# Mutating a nanobody against an ATP-binding protein

The target is an ATP-binding protein, possibly a single domain of it. The site spans a glutamate-rich helical surface, nearby strands and adjoining loops.

Target sequence: MPVGFAAREEASDHLHLAVVDGGVGLRGSLSLNPRYRGVSTAEALELILVEGASRFDEPGRGGSLKRIREVALRNSGKFYVRSLDGVFFQEDVEWQVGRSFFFPGVQISIRLPKRLFLDGAPGEG

Starting nanobody: QVQLVESGGGLVQAGGSLRLSCAVSGRISDVYLVGWFRQAPGKEREFVAGIVWSGIVTYVADSAKGRFTISRDNAKNSVYLQMDSLKPEDTALYYCAAILKGGPYNRLKPSSYQYWGQGTQVTVSS

Structure prediction before any mutation:
């Protein structure tokens, strides 16, 4: 989003992010952990977004995208990630993972109800 | 089309072990993931464990982590669910099922699975 995207998006009930990393994408980042070398893009998305896997093995490191997805889950939001030839989509409690046309890097889109921002910061859970 | 046949169910004492097998046949090249579900009386089917057919990735539900292990024997086109430290709440009809390549899926939802076995009963007595 361009400058002021959070304030400029207040007329809608969602926030969009587009992130372009150095071309490695989420599978590329996960593969820095040797445990996950060879996984497909769809597998990487599931591992990262549902299981909380990351390039790090240490407890407490990584897993931020899973936590963001869980905020959307708990607040009747929408969560969308596109990276390389994979896509992950969640609406409420329903998620799917599949193949998509190639996207270099990572695109994340989150839609959350405005009520979360009117009552202060969203809860941790 | 794909056929799945479960075996290995039975009666076992709490704390015991059981190994379920799922023989996969037919158009095996179409299979992406094989999963195990279970259904206790009065409950909906729930995901237990899954394995990506052509890869190394496995998934185990939180209720079974540390107790159940899923594996594959490529030579026999079979998937195994090793169940250790069984509890009475593991009593259920256990199904194996397959997700085919190509479409979007959610491995936790029965609706993502195109082919199902007949089920094998596991009963854990206290």
């Amino acid at each position: 989003m361009p400058v002021g995207f959070a304030a400029r998006e207040e007329a809608s009930d969602h926030l969009h992010l587009a992130v372009v990393d150095g071309g490695v994408g989420l599978r590329g980042s996960l593969s820095l952990n040797p445990r996950y070398r060879g996984v497909s893009t769809a597998e990487a998305l599931e591992l990262i977004l549902v299981e909380g896997a990351s390039r790090f093995d240490e407890p407490g490191r990584g897993g931020s995208l899973k936590r963001i997805r869980e905020v959307a889950l708990r607040n009747s939001g929408k969560f969308y990630v596109r990276s390389l030839d994979g896509v992950f989509f969640q609406e409420d409690v329903e998620w799917q993972v599949g193949r998509s046309f190639f996207f270099p890097g990572v695109q994340i889109s989150i839609r959350l109800p405005k009520r979360l921002f009117l009552d202060g910061a969203p809860g941790e859970g | 089309q794909v056929q799945l046949v479960e075996s290995g169910g039975g009666l076992v004492q709490a704390g015991g072990s059981l190994r379920l097998s799922c023989a996969v046949s037919g158009r095996i090249s179409d299979v992406y993931l094989v999963g195990w579900f279970r259904q206790a009386p009065g409950k909906e089917r729930e995901f237990v464990a899954g394995i990506v057919w052509s890869g190394i990735v496995t998934y185990v539900a939180d209720s079974a982590k540390g107790r159940f292990t899923i594996s594959r024997d490529n030579a026999k086109n079979s998937v195994y669910l090793q169940m250790d430290s069984l509890k009475p709440e593991d009593t259920a009809l256990y199904y194996c099922a397959a997700i085919l390549k190509g479409g979007p899926y959610n491995r936790l939802k029965p609706s993502s699975y195109q082919y199902w076995g007949q089920g094998t009963q596991v009963t854990v007595s206290s």

Numbering is sequential along each chain, without antibody-specific conventions. All structures and binding changes come from a model's assessment of each variant's interface, not from measurement. Mutations are always in the binder, and each trial builds on, and is compared with, the best design so far.

## Trial 1

Valine 52, which lies in CDR2 against target Glu43, is changed to tyrosine. The mutation is predicted to be tolerated, with no clear gain, and is not kept. The tyrosine retains that contact and hydrogen-bonds to target Glu46, while binder Tyr32 and Ile56 reach target Ser40 and Gly38. Added contacts evidently do not guarantee a higher rank.

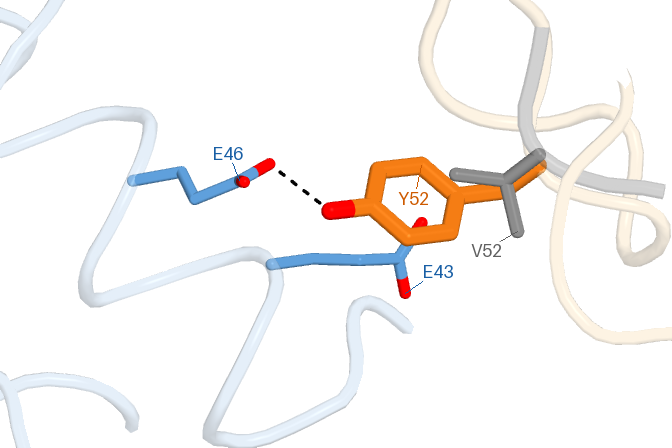
Valine 52 (gray, old) to tyrosine (orange, new), with target Glu43 and Glu46 (blue). These views use one predicted model apiece and draw its polar contacts as dashes; the text counts only contacts that most of the models share.

## Trial 2

Valine 52 to tyrosine returns, with valine 31 to isoleucine in CDR1 and proline 104 to leucine in CDR3. Val31 has no stable contact, and Pro104 rests on target Gln96. The variant ranks higher, and all three mutations are carried forward.

Tyr52 repeats its earlier contacts, Ile31 makes none, and Leu104 spreads across target Phe89, Gln96 and Gly98. Target Glu46 loses its hydrogen bond to binder Tyr59 and its packing with Tyr105, but gains packing with Arg107. Leucine's hydrophobic contact with the strands plausibly helps, although no variant isolates it.

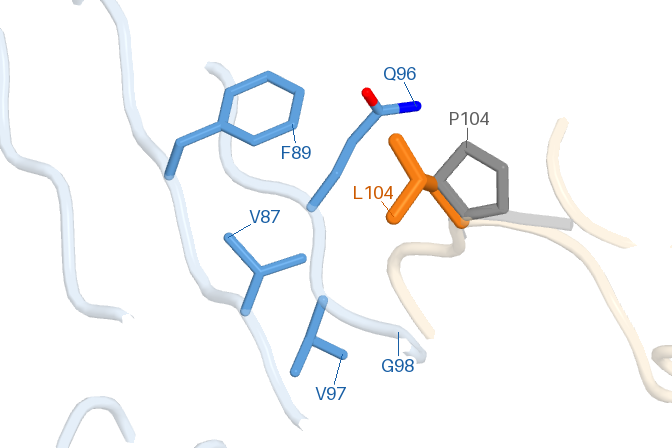
Proline 104 to leucine, with target Val87, Phe89, Gln96, Val97 and Gly98.

## Trial 3

This trial combines tyrosine 32 to asparagine in CDR1 with tyrosine 59 to histidine in CDR2. Tyr32 hydrogen-bonds to target Ser40, and Tyr59 contacts target Glu46, Leu47 and Glu51. The pair is predicted to be advantageous and is kept.

Asn32 has no stable contact and His59 touches only Glu51, but binder Ser54 now hydrogen-bonds to target Glu43, and binder Ile56 reaches target Val39. Smaller side chains may let CDR2 settle more closely; their separate contributions are unknown.

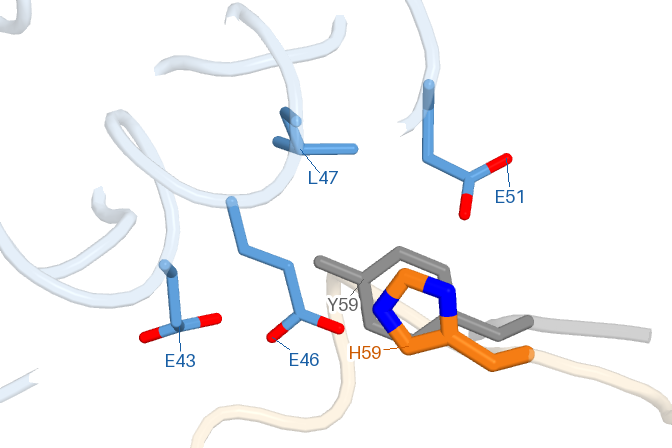
Tyrosine 59 to histidine, with target Glu43, Glu46, Leu47 and Glu51.

## Trial 4

In CDR3, leucine 108, which leans on target Trp95, is changed to arginine. The rank is essentially unchanged, so leucine stays. Arginine keeps the tryptophan contact and forms a salt bridge with target Glu51. Binder Arg107 already pairs with that glutamate, so a second charge may add little.

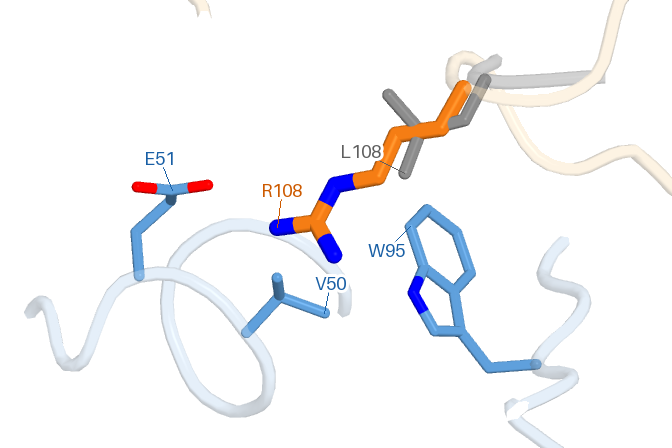
Leucine 108 to arginine, with target Val50, Glu51 and Trp95.

## Trial 5

Tyrosine 52 to aspartate accompanies tyrosine 105 to phenylalanine. Tyr52 engages target Glu43 and Glu46; Tyr105, in CDR3, lies against target Val97 and Gly98 and forms a backbone-to-backbone hydrogen bond with Val97. The pair is predicted to be severely damaging and is dropped.

Asp52 puts a negative charge beside Glu43, and binder Ser54 and Arg107 lose their links to target Glu43 and Glu51. Phe105 retains only the Val97 contacts. Repulsion is a likely cause, but the missing hydroxyl at 105 may also matter.

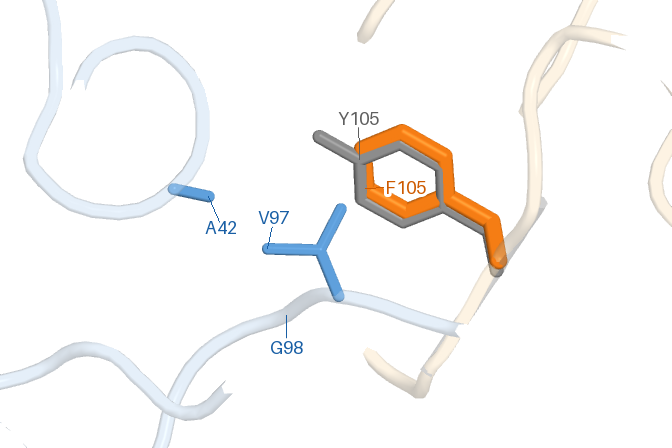
Tyrosine 105 to phenylalanine, with target Ala42, Val97 and Gly98.

## Trial 6

Glutamine 114, a CDR3 residue without stable target contact, is changed to aspartate. Predicted to be tolerated, the mutation brings no gain and is not kept. Aspartate also makes no contact, so its charge is probably too distant to matter.

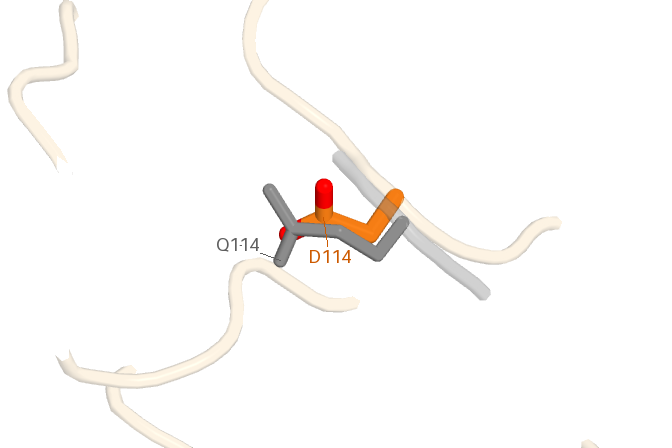
Glutamine 114 to aspartate, with no target residue near enough to show.

## Trial 7

Serine 54, the CDR2 residue hydrogen-bonded to target Glu43, is changed to methionine. This variant ranks lower and is discarded. Methionine cannot donate that bond and finds no lasting contact, while binder Ile56 leaves target Gly38 and Val39. Either its bulk or the lost hydroxyl could unsettle the loop.

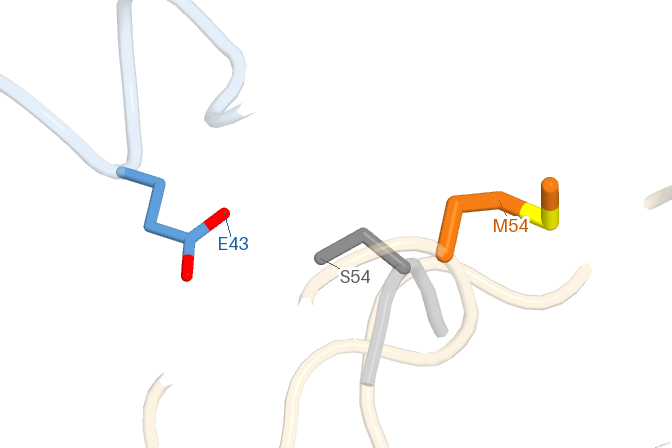
Serine 54 to methionine, with target Glu43.

## Trial 8

The mutations are isoleucine 56 to proline, valine 57 to proline and tyrosine 105 to leucine. Ile56 covers target Gly38 and Val39, Val57 meets target Leu47, and Tyr105 contacts target Val97 and Gly98. The combination ranks far lower and is dropped.

The model cannot place this binder reliably, so no contacts can be assigned. Consecutive prolines may distort CDR2, although losing the aromatic ring at 105 could contribute.

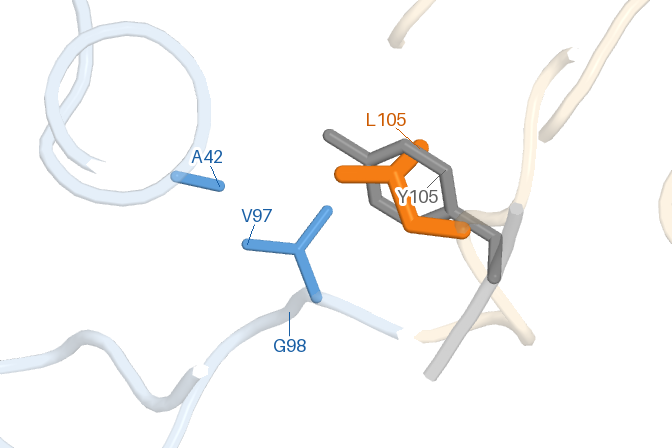
Tyrosine 105 to leucine, with the variant overlaid on the earlier pose beside target Ala42, Val97 and Gly98.

## Trial 9

Tyrosine 52 to alanine is paired with histidine 59 to tyrosine. The old residues contact target Glu43 and Glu46, and target Glu51, respectively. Together the mutations are predicted to be tolerated, and the best design so far stands.

Ala52 only grazes Glu43, and binder Ser54 loses its hydrogen bond. However, Tyr59 covers Glu46 and Glu51, and binder Val57 reaches target Val39. These gains may offset the losses, with a tyrosine at either position serving Glu46.

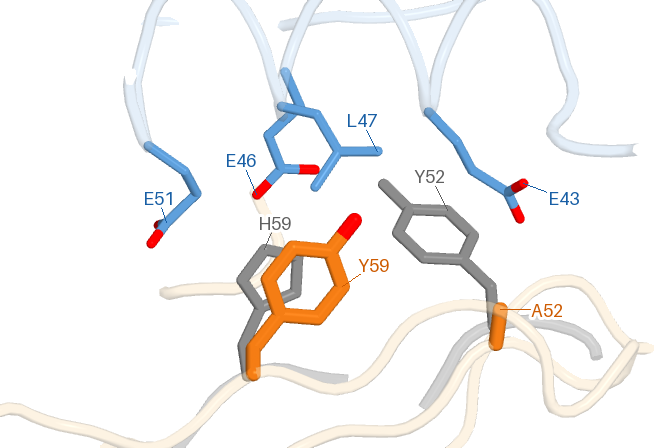
Histidine 59 to tyrosine and tyrosine 52 to alanine, with target Glu43, Glu46, Leu47 and Glu51.

## Trial 10

Serine 54 to alanine removes the hydroxyl that bonds to target Glu43. The mutation is predicted to be damaging, so serine remains. Alanine makes no stable contact, and binder Ile56 again leaves target Gly38 and Val39. Since small and large replacements both rank lower, the hydroxyl probably helps position CDR2, though trial 9 suggests its bond can be compensated for.

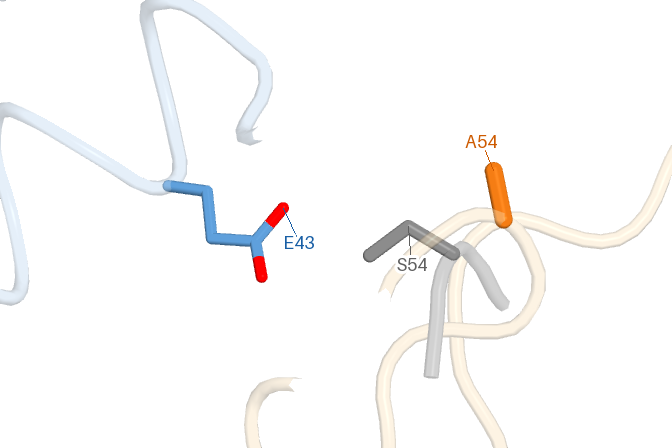
Serine 54 to alanine, with target Glu43.

## Trial 11

Asparagine 106 in CDR3, which rests on target Trp95 and hydrogen-bonds to its backbone, is changed to serine. The result ranks lower and is not kept. Serine preserves both interactions, and binder Lys109 adds packing against target Glu94, so the contacts do not explain the decline.

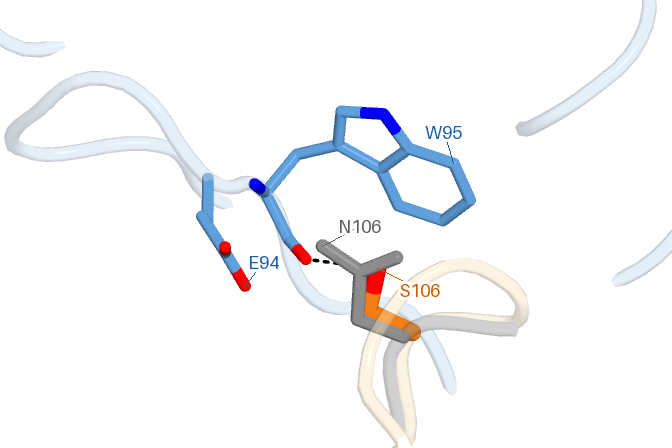
Asparagine 106 to serine, with target Glu94 and Trp95.

## Trial 12

Tyrosine 52, which touches target Glu43 and bonds to target Glu46, is changed to asparagine. The prediction is that this is damaging, and tyrosine stays. Asn52 contacts and hydrogen-bonds to Glu43 but no longer reaches Glu46. That loss may matter because, unlike in trial 9, no binder Tyr59 is present to cover Glu46.

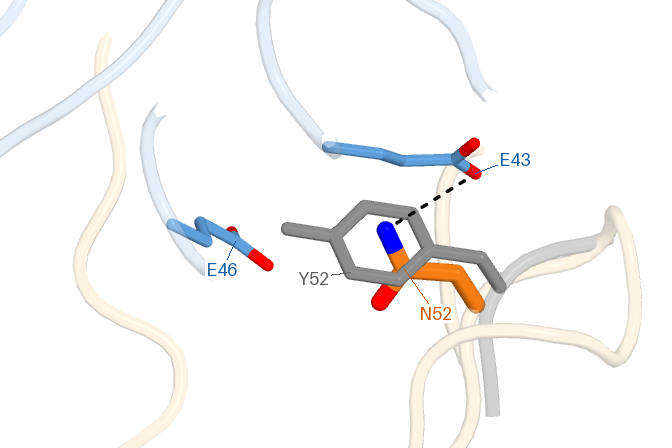
Tyrosine 52 to asparagine, with target Glu43 and Glu46.

## Trial 13

Tyrosine 105, lying along target Val97 and Gly98, is changed to isoleucine. The variant ranks lower and is set aside. The backbone bond to Val97 survives and binder Val57 reaches target Val39, but packing at 105 disappears. Tyrosine's flat ring probably fits this strand better than a branched side chain.

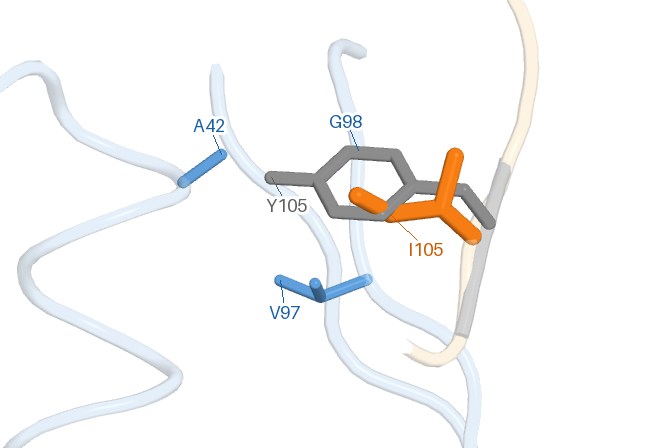
Tyrosine 105 to isoleucine, with target Ala42, Val97 and Gly98.

## Trial 14

This trial joins isoleucine 56 to phenylalanine, tyrosine 105 to asparagine and arginine 107 to leucine. Ile56 contacts target Gly38 and Val39, Tyr105 contacts target Val97 and Gly98, and Arg107 forms salt bridges with target Glu46 and Glu51. The set is predicted to be strongly damaging and is discarded.

The binder shifts, and Phe56 meets target Tyr36, Val39, Glu43 and Leu47. Asn105 keeps only its backbone bond, Leu107 has no stable contact, and binder His59 and Asn106 leave target Glu51 and Trp95. The lost salt bridges and ring probably outweigh the new packing, but their effects cannot be separated.

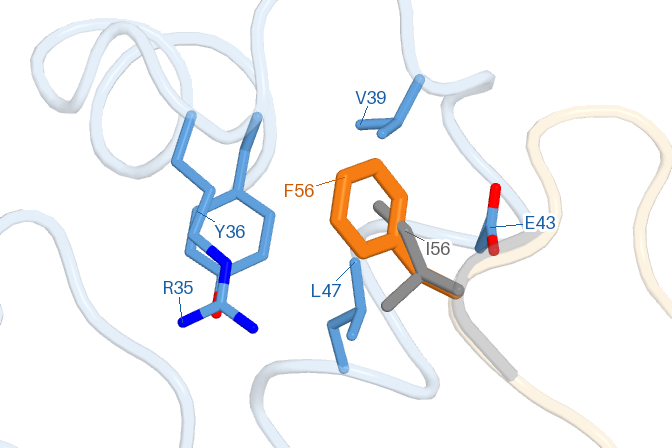
Isoleucine 56 to phenylalanine, with the old binder overlaid on the new pose beside target Arg35, Tyr36, Val39, Glu43 and Leu47.

## Trial 15

Lysine 109 in CDR3, which forms a salt bridge with target Glu94, is changed to leucine. The mutation is predicted to be advantageous and is carried forward. Leucine lies against Glu94, and binder Val57 gains contact with target Val39. Salt bridges exposed to water often contribute little, so packing against the glutamate's carbon chain may be worth more here.

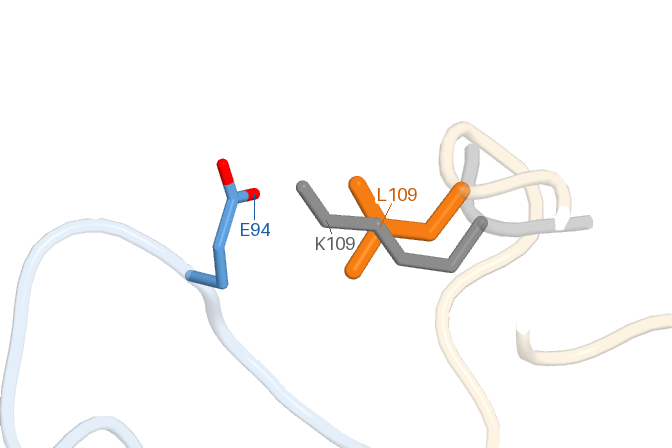
Lysine 109 to leucine, with target Glu94.

## Trial 16

Valine 57 to serine is combined with tyrosine 105 to arginine. Val57 contacts target Val39 and Leu47, while Tyr105 holds target Val97 through packing and its backbone bond. The pair ranks much lower and is dropped.

Ser57 keeps Leu47 and hydrogen-bonds to target Glu43 but gives up Val39; Arg105 retains both Val97 interactions. These modest changes hardly explain so large a fall, although polar replacements may cover the hydrophobic surfaces poorly.

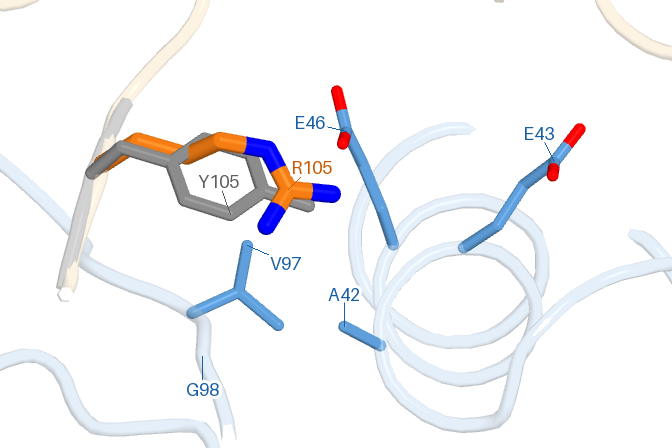
Tyrosine 105 to arginine, with target Ala42, Glu43, Glu46, Val97 and Gly98.

## Trial 17

Glutamine 114, still without stable target contact, is changed to aspartate, now alongside binder Leu109. Again the mutation is predicted to be tolerated without benefit, and it is not kept. Aspartate remains away from the interface, which probably explains the result.

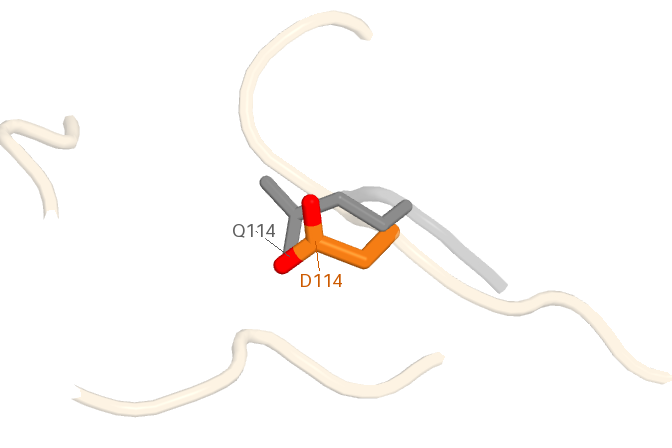
Glutamine 114 to aspartate, with no target residue within drawing range.

## Trial 18

Isoleucine 28 to threonine in CDR1 accompanies lysine 101 to leucine in CDR3; neither old residue consistently touches the target. The rank barely moves, and neither mutation is adopted. The replacements also make no stable contact, suggesting that these positions contribute little.

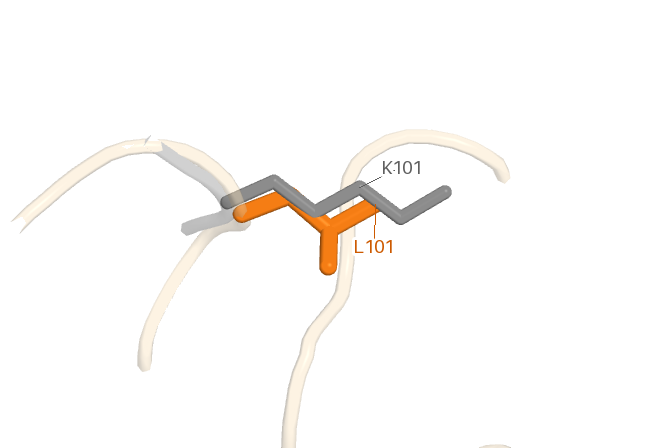
Lysine 101 to leucine, with no target residue close enough to draw.

## Final design

The best design overall comes from trial 15 and carries binder Ile31, Asn32, Tyr52, His59, Leu104 and Leu109. It ranks far higher than the starting nanobody, and its interface is predicted with confidence.

Final sequence: QVQLVESGGGLVQAGGSLRLSCAVSGRISDINLVGWFRQAPGKEREFVAGIYWSGIVTHVADSAKGRFTISRDNAKNSVYLQMDSLKPEDTALYYCAAILKGGLYNRLLPSSYQYWGQGTQVTVSS

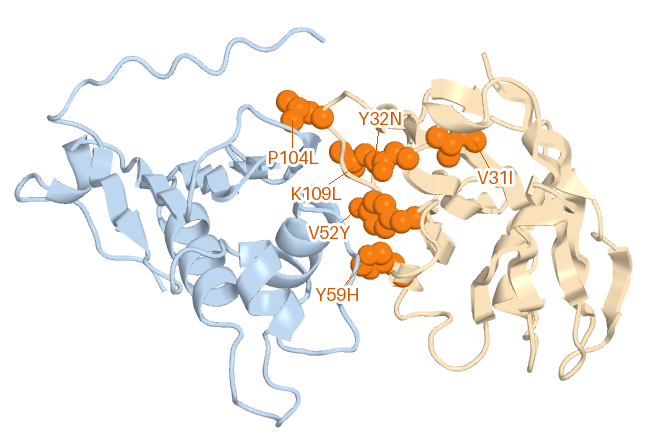
The final complex, with the target pale blue, the binder pale orange and mutated side chains as orange spheres.

## What the predictions favor

At the target's acidic helix, the predictions favor hydrogen-bond donors and positive charge: binder Ser54 at Glu43, Tyr52 at Glu46, and Arg107 bridging Glu46 and Glu51, with His59 beside Glu51. Hydrophobic binder Ile56 and Val57 cover target Gly38, Val39 and Leu47.

Along the strands and adjoining loop, they favor binder Tyr105 against target Val97; every variant replacing it ranks lower, though only isoleucine is tested alone. Binder Asn106 bonds to the backbone of target Trp95, while leucines at binder positions 104, 108 and 109 meet target Phe89, Trp95 and Glu94.

The predictions argue against nonpolar residues at binder position 54, asparagine at 52 and serine at 106. On evidence from combined mutations only, they also discourage negative charge beside target Glu43, prolines at binder 56 and 57, and loss of binder Arg107. Not every target glutamate needs a positive partner: an extra salt bridge to Glu51 brings no predicted gain, and Glu94 is better served in the model by leucine than by lysine.